An exposed β-strand edge offers backbone hydrogen bonds to almost any strand that lines up with it, so a binder has to rely on its side chains to select one alignment and hold it. This site on an anti-anti-sigma factor from Intrasporangiaceae posed that problem, with a tryptophan in a glycine-rich loop at one end of the edge and charged residues alongside it. All structures and binding outcomes below were computed rather than measured.

Target sequence: MAQWGGGLVTMTVHERDDGAVVRLGGRLDRRSAADVRAAVGDLLLEAGRPVLLDLEETVIGDSTALGLLVELRRRAQRHGTEVRVVAADDRTVRLLLRARLGALLAAPLRSPRAAERAALDDPALAGTA

Starting minibinder, 63 residues: ERIIIRPYADPRTNTLTVTVEAPDGTRIEYKVKLDGGRRAYREIRFKLPGAVTVIVFIRLEPQ

In the starting model, the binder's fifth strand and the loop before it paired with the target edge from Gly7 to Glu15. Binder Phe57 reached across to the neighbouring target helix, while binder Ala9, Leu34 and Leu60 gathered around target Trp4. Each trial was made on the incumbent, the best design up to that point.

## Trial 1: position 59

The mutation p.Arg59Trp strengthened predicted binding to the target. On the pairing strand, the arginine had formed a salt bridge with target Asp35 and a hydrogen bond to the Arg31 backbone. Tryptophan gave up both, kept the backbone bond to target Gly7, and lay against Gly7, Leu8, Val9, Arg31 and Ser32. Covering this surface with a broad ring apparently outweighed the lost polar contacts. The variant became the incumbent.

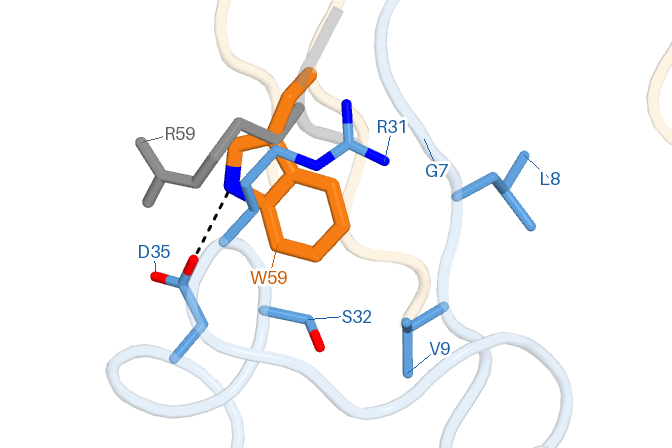
Close-up of p.Arg59Trp, with the old side chain gray, the new one orange, and target Gly7, Leu8, Val9, Arg31, Ser32 and Asp35 blue. The close-ups each come from a single predicted structure, whose polar contacts are dashed; the text counts only contacts that most of the models share.

## Trial 2: position 54

Next came p.Val54Thr, and the resulting binder was modelled as looser than the incumbent. Valine, in the pairing strand, had only grazed target Met11 and Thr12. Threonine took over the backbone bond to target Val13 from binder Thr53, binder Val56 and Ile58 paired with target Met11 and Val9, and the bond to target Glu15 was lost. The strand seemed to have slipped by one residue into a poorer alignment.

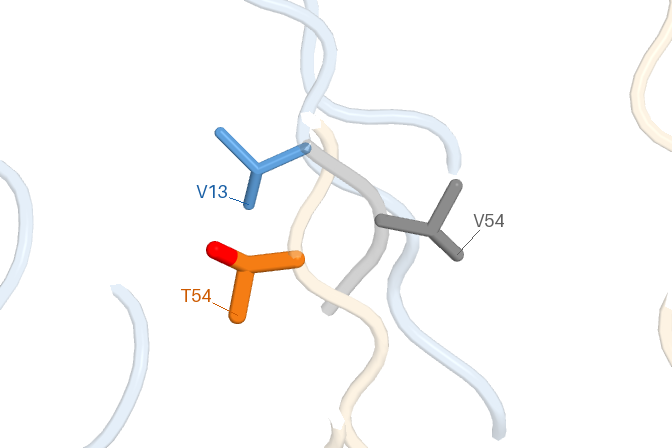
Close-up of p.Val54Thr with target Val13, the old binder laid onto the new pose.

## Trial 3: positions 11 and 55

Adding p.Pro11Met/p.Ile55Ala was expected to make binding weaker. In a binder loop, methionine lost the proline's faint contact with target Trp4. On the pairing strand, Ala55 still bonded to and touched target Met11. Binder Arg39 gained a salt bridge to target Asp35, but binder Ala51 lost its backbone bond to Glu15. Alanine may have buried less hydrophobic surface, although neither mutation was isolated.

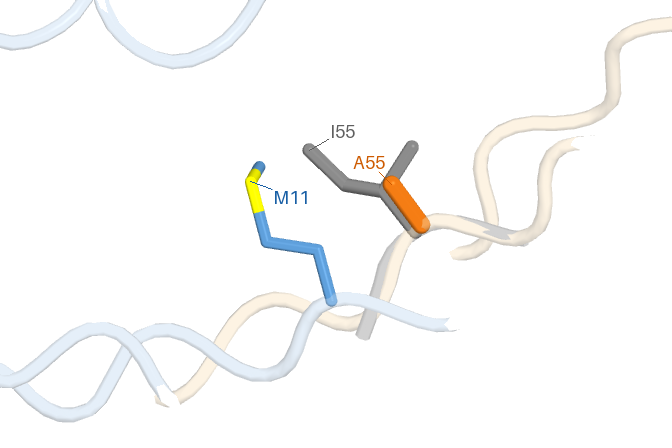
Close-up of p.Ile55Ala beside target Met11.

## Trial 4: positions 2 and 57

Per the model, p.Arg2His/p.Phe57Val probably impaired recognition severely. Arg2, near the binder's N-terminus, had formed a salt bridge with target Glu56 while lying against the like-charged Arg23. Binder Phe57 had covered target Val9, Met11 and Asp35. The variant could not be placed reliably, so the loss of the charge, the ring or both could have been responsible.

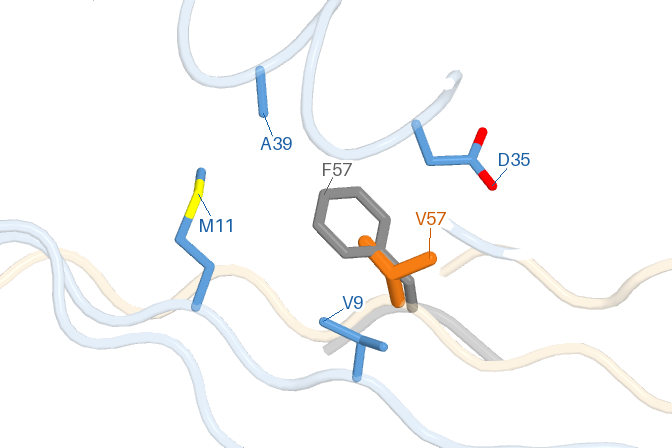
Close-up of p.Phe57Val with target Val9, Met11, Asp35 and Ala39.

## Trial 5: positions 5 and 11

The pair p.Ile5Gln/p.Pro11Arg greatly weakened computed binding. Ile5, on the binder's first strand, had rested on target Thr10, and Pro11 had brushed target Trp4. Both nonpolar residues became polar and flexible, which plausibly disturbed packing, but no dependable pose emerged to show what either did.

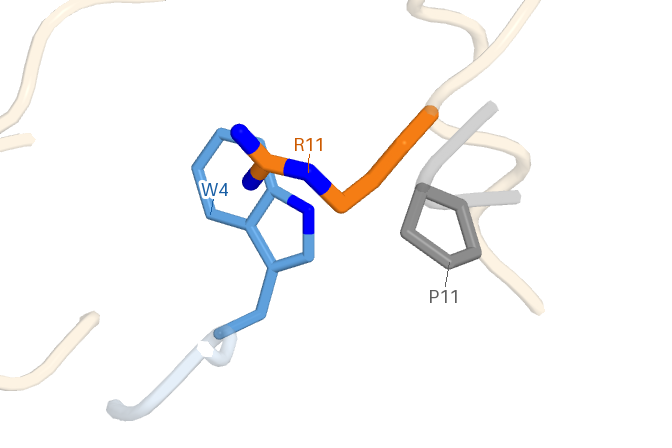
Close-up of p.Pro11Arg near target Trp4, the variant laid onto the earlier design's pose.

## Trial 6: positions 37 and 61

This trial evaluated p.Gly37Lys/p.Glu61Gln, which gave a looser predicted binder than the incumbent. Both positions lay in binder loops, Gly37 just touching target Trp4 and Glu61 making a backbone hydrogen bond with target Gly5. Replacing glycine can restrict a loop's shape, but the variant's placement was uncertain and the cause remained open.

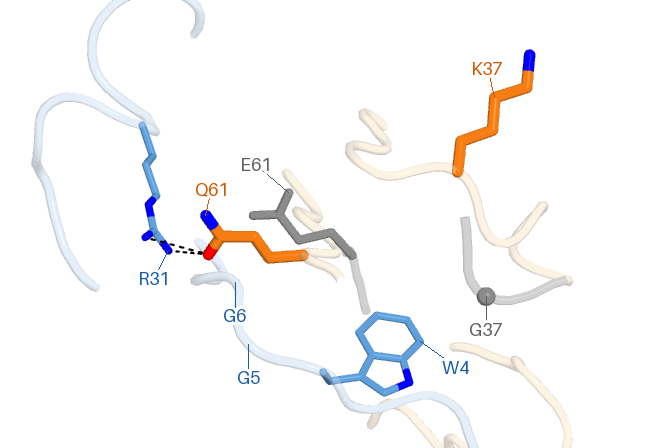
Close-up of p.Gly37Lys/p.Glu61Gln with target Trp4, Gly5, Gly6 and Arg31.

## Trial 7: position 53

Introducing p.Thr53Val was predicted to make binding weaker. Thr53, in the pairing strand, had bonded backbone to backbone with target Val13. Valine has nearly the same shape, with a methyl in place of the hydroxyl, yet the model settled on no trustworthy pose. The old contact did not explain this, since valine offers the same backbone groups.

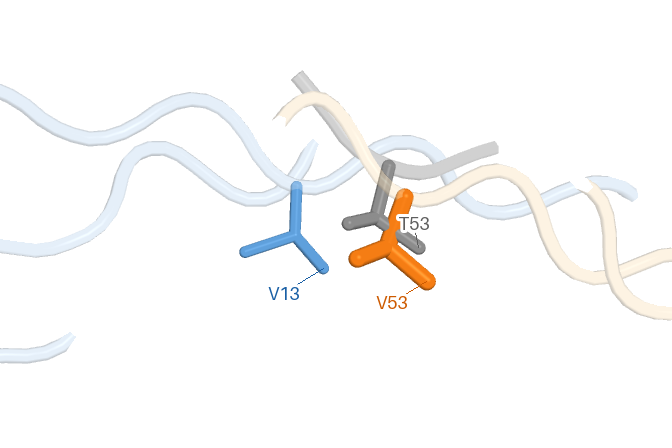
Close-up of p.Thr53Val beside target Val13.

## Trial 8: positions 11 and 41

According to the model, p.Pro11Glu/p.Tyr41Arg probably enhanced recognition. Tyr41, on the binder's fourth strand, had scarcely reached target Asp35. Arginine formed a salt bridge with it and a hydrogen bond to the target Arg31 backbone, restoring the interactions given up in trial 1. Binder Glu11 made no lasting contact where proline had skimmed target Trp4, and binder Gln63 left that ring. The new charge pair was the likelier contributor, though it was not tested alone. Both mutations were carried forward.

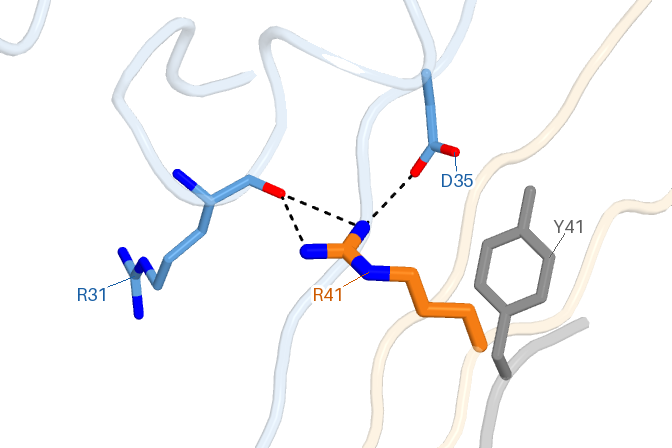
Close-up of p.Tyr41Arg with target Arg31 and Asp35.

## Trial 9: position 57

On its own, p.Phe57Val sharply weakened predicted binding. Phenylalanine had spanned target Met11 on the strand and Asp35 and Ala39 on the helix. Valine kept the backbone bond to target Val9 but packed only against Asp35, and binder Arg41 lost its bond to target Arg31. The small side chain appeared unable to fill the space between strand and helix, which may also have contributed in trial 4.

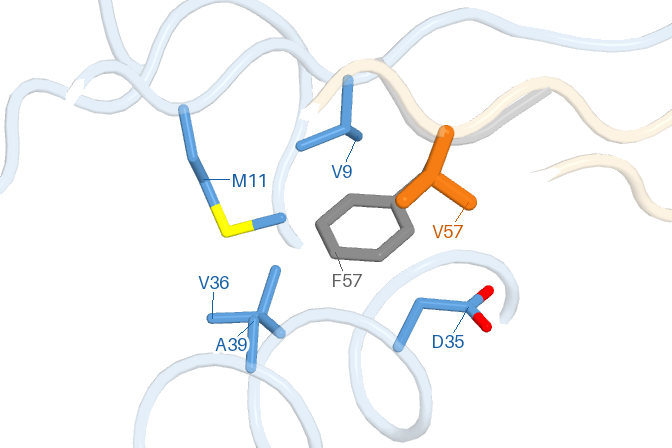
Close-up of p.Phe57Val with target Val9, Met11, Asp35, Val36 and Ala39.

## Trial 10: positions 5 and 55

The next candidate carried p.Ile5Thr/p.Ile55Val and was computed to bind far more loosely than the incumbent. The two isoleucines had rested on target Thr10 and Met11, respectively. Both replacements kept the β-branching that suits a strand, so lost nonpolar bulk was a possible cause, but there was no reliable pose to check.

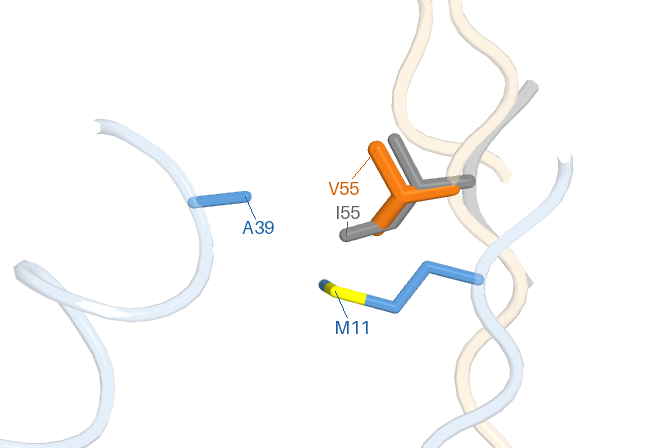
Close-up of p.Ile55Val with target Met11 and Ala39.

## Trial 11: positions 53 and 54

Adding p.Thr53Val/p.Val54Thr was expected to make binding much weaker. Binder Thr53 had paired with target Val13, and Val54 had lightly touched target Met11 and Thr12. The new contacts could not be assigned with confidence. Adjacent strand residues point to opposite faces of a sheet, so the swap perhaps put the hydroxyl on a less suitable face. Each mutation had already been unfavorable alone.

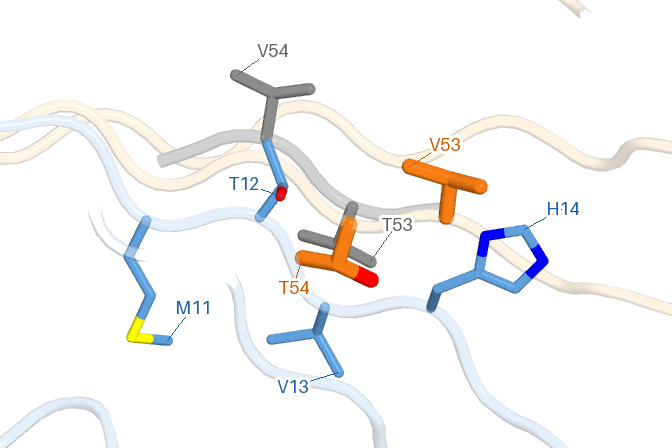
Close-up of p.Thr53Val/p.Val54Thr with target Met11, Thr12, Val13 and His14.

## Trial 12: positions 1 and 60

Per the model, p.Glu1Asp/p.Leu60Tyr probably impaired recognition. Neither acid at the binder's first position held a contact with the target. Leu60, just past the pairing strand, had packed against target Trp4, whereas tyrosine only skimmed Trp4, Gly5 and Gly6. This suggested a poorer fit for the flat ring, without excluding an effect of Asp1.

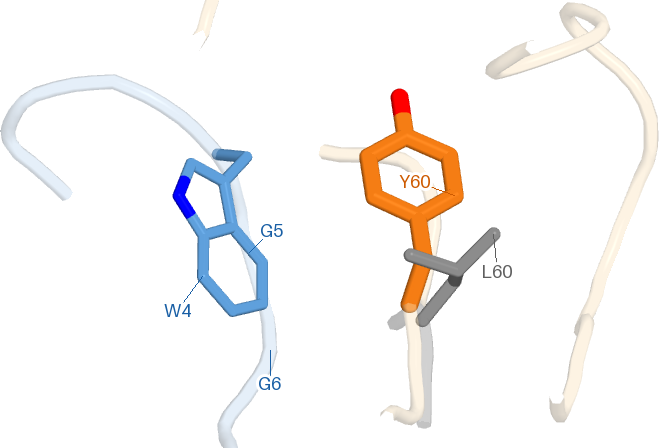
Close-up of p.Leu60Tyr with target Trp4, Gly5 and Gly6.

## Trial 13: position 55

Taken alone, p.Ile55Val weakened modelled binding. Valine retained both the backbone bond and the packing with target Met11. However, binder Phe57 lost contact with Met11, and binder Leu16 left target Trp4 as Gln63 returned to it. Isoleucine's additional carbon may have helped hold together the hydrophobic cluster around the methionine.

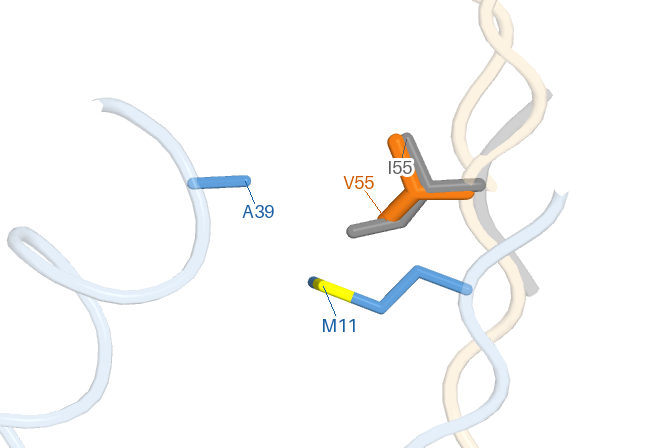
Close-up of p.Ile55Val beside target Met11 and Ala39.

## Trial 14: positions 3 and 61

Under evaluation was p.Ile3Val/p.Glu61Pro, and the resulting binder was predicted to be tighter than the incumbent. In the binder's N-terminal loop, Val3 settled onto target Thr12, which isoleucine had hardly touched. Pro61, lacking an amide hydrogen, lost the backbone bond to target Gly5 but extended its packing from Gly5 to Trp4 and Gly6. Binder Arg41 lost its bond to target Arg31, and binder Glu43 approached the like-charged target Asp35. Closer packing at either end presumably outweighed these costs. Both mutations were kept.

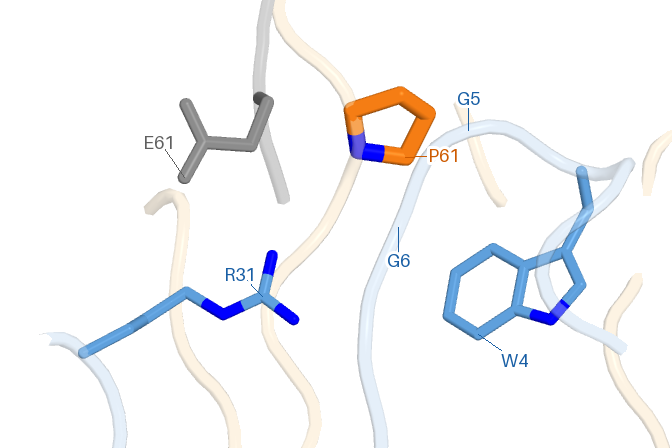
Close-up of p.Glu61Pro with target Trp4, Gly5, Gly6 and Arg31.

## Trial 15: positions 9 and 53

Introducing p.Ala9Ile/p.Thr53Val was predicted to make binding far weaker. Ala9, on the binder's first strand, had sat against target Trp4. In a shifted pose, isoleucine made no stable contact, and binder Leu16 and Leu34 also lost the tryptophan. Val53 touched target His14 instead of pairing with Val13. Isoleucine may have crowded the tryptophan, but p.Thr53Val had been unfavorable without it.

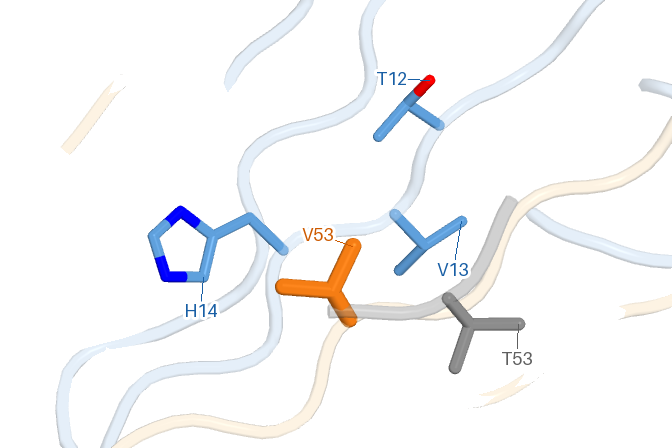
Close-up of p.Thr53Val with target Thr12, Val13 and His14.

## Trial 16: positions 41 and 55

In the model, p.Arg41Lys/p.Ile55Glu probably impaired recognition greatly. Lysine kept the positive charge but not the salt bridge to target Asp35. Glu55 left target Met11 and made a backbone bond with Val13 as the pose moved, and binder Ala51 lost its bond to target Glu15. The cost of burying a carboxylate against methionine could explain the shift, though the two mutations were not separated.

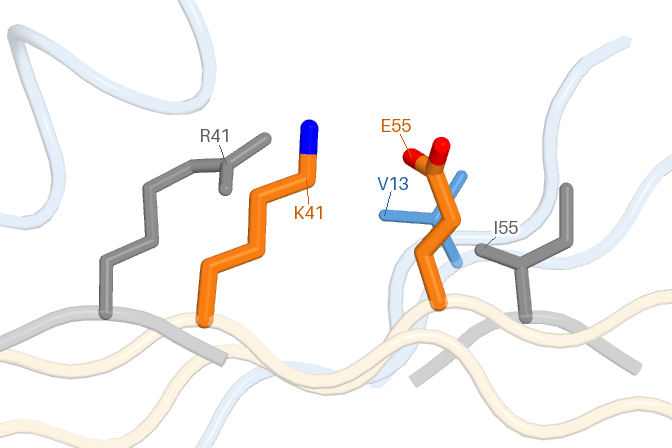
Close-up of p.Arg41Lys/p.Ile55Glu with target Val13, the old binder laid onto the new pose.

## The resulting design

The best design was that of trial 14, carrying p.Ile3Val/p.Pro11Glu/p.Tyr41Arg/p.Arg59Trp/p.Glu61Pro. It was predicted to bind far better than the start, with a confidently modelled interface.

Final sequence: ERVIIRPYADERTNTLTVTVEAPDGTRIEYKVKLDGGRRARREIRFKLPGAVTVIVFIWLPPQ

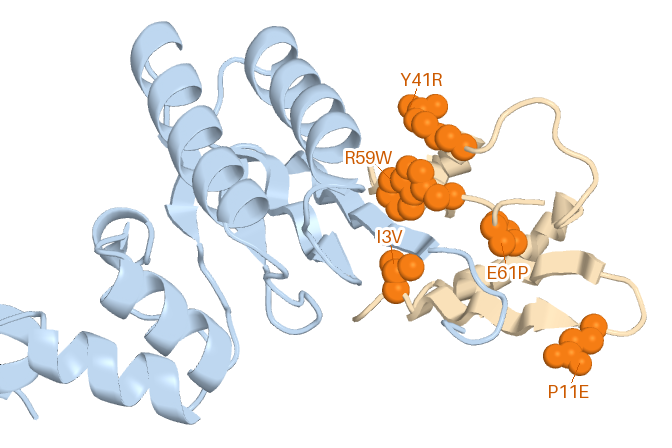
The whole final complex, target pale blue and binder pale orange, with side chains that differ from the start as orange spheres.

The predictions favored a strand held in one alignment, with binder positions 51, 53, 55, 57 and 59 paired to target Glu15, Val13, Met11, Val9 and Gly7. Along it they favored large hydrophobic side chains: isoleucine at 55 against target Met11, phenylalanine at 57 reaching the helix, and tryptophan at 59. Binder Ile5 covered target Thr10, while Ala9, Leu16 and Leu34 surrounded target Trp4. Arginine at 41 opposite target Asp35, valine at 3 and proline at 61 were supported only as members of paired mutations.

The clearest changes to avoid were shrinking binder position 55 or 57 and exchanging threonine and valine at 53 or 54. Paired mutations also argued, less directly, against a polar residue at 5, a negative charge at 55, and added bulk at 9 or 60 beside the target's tryptophan.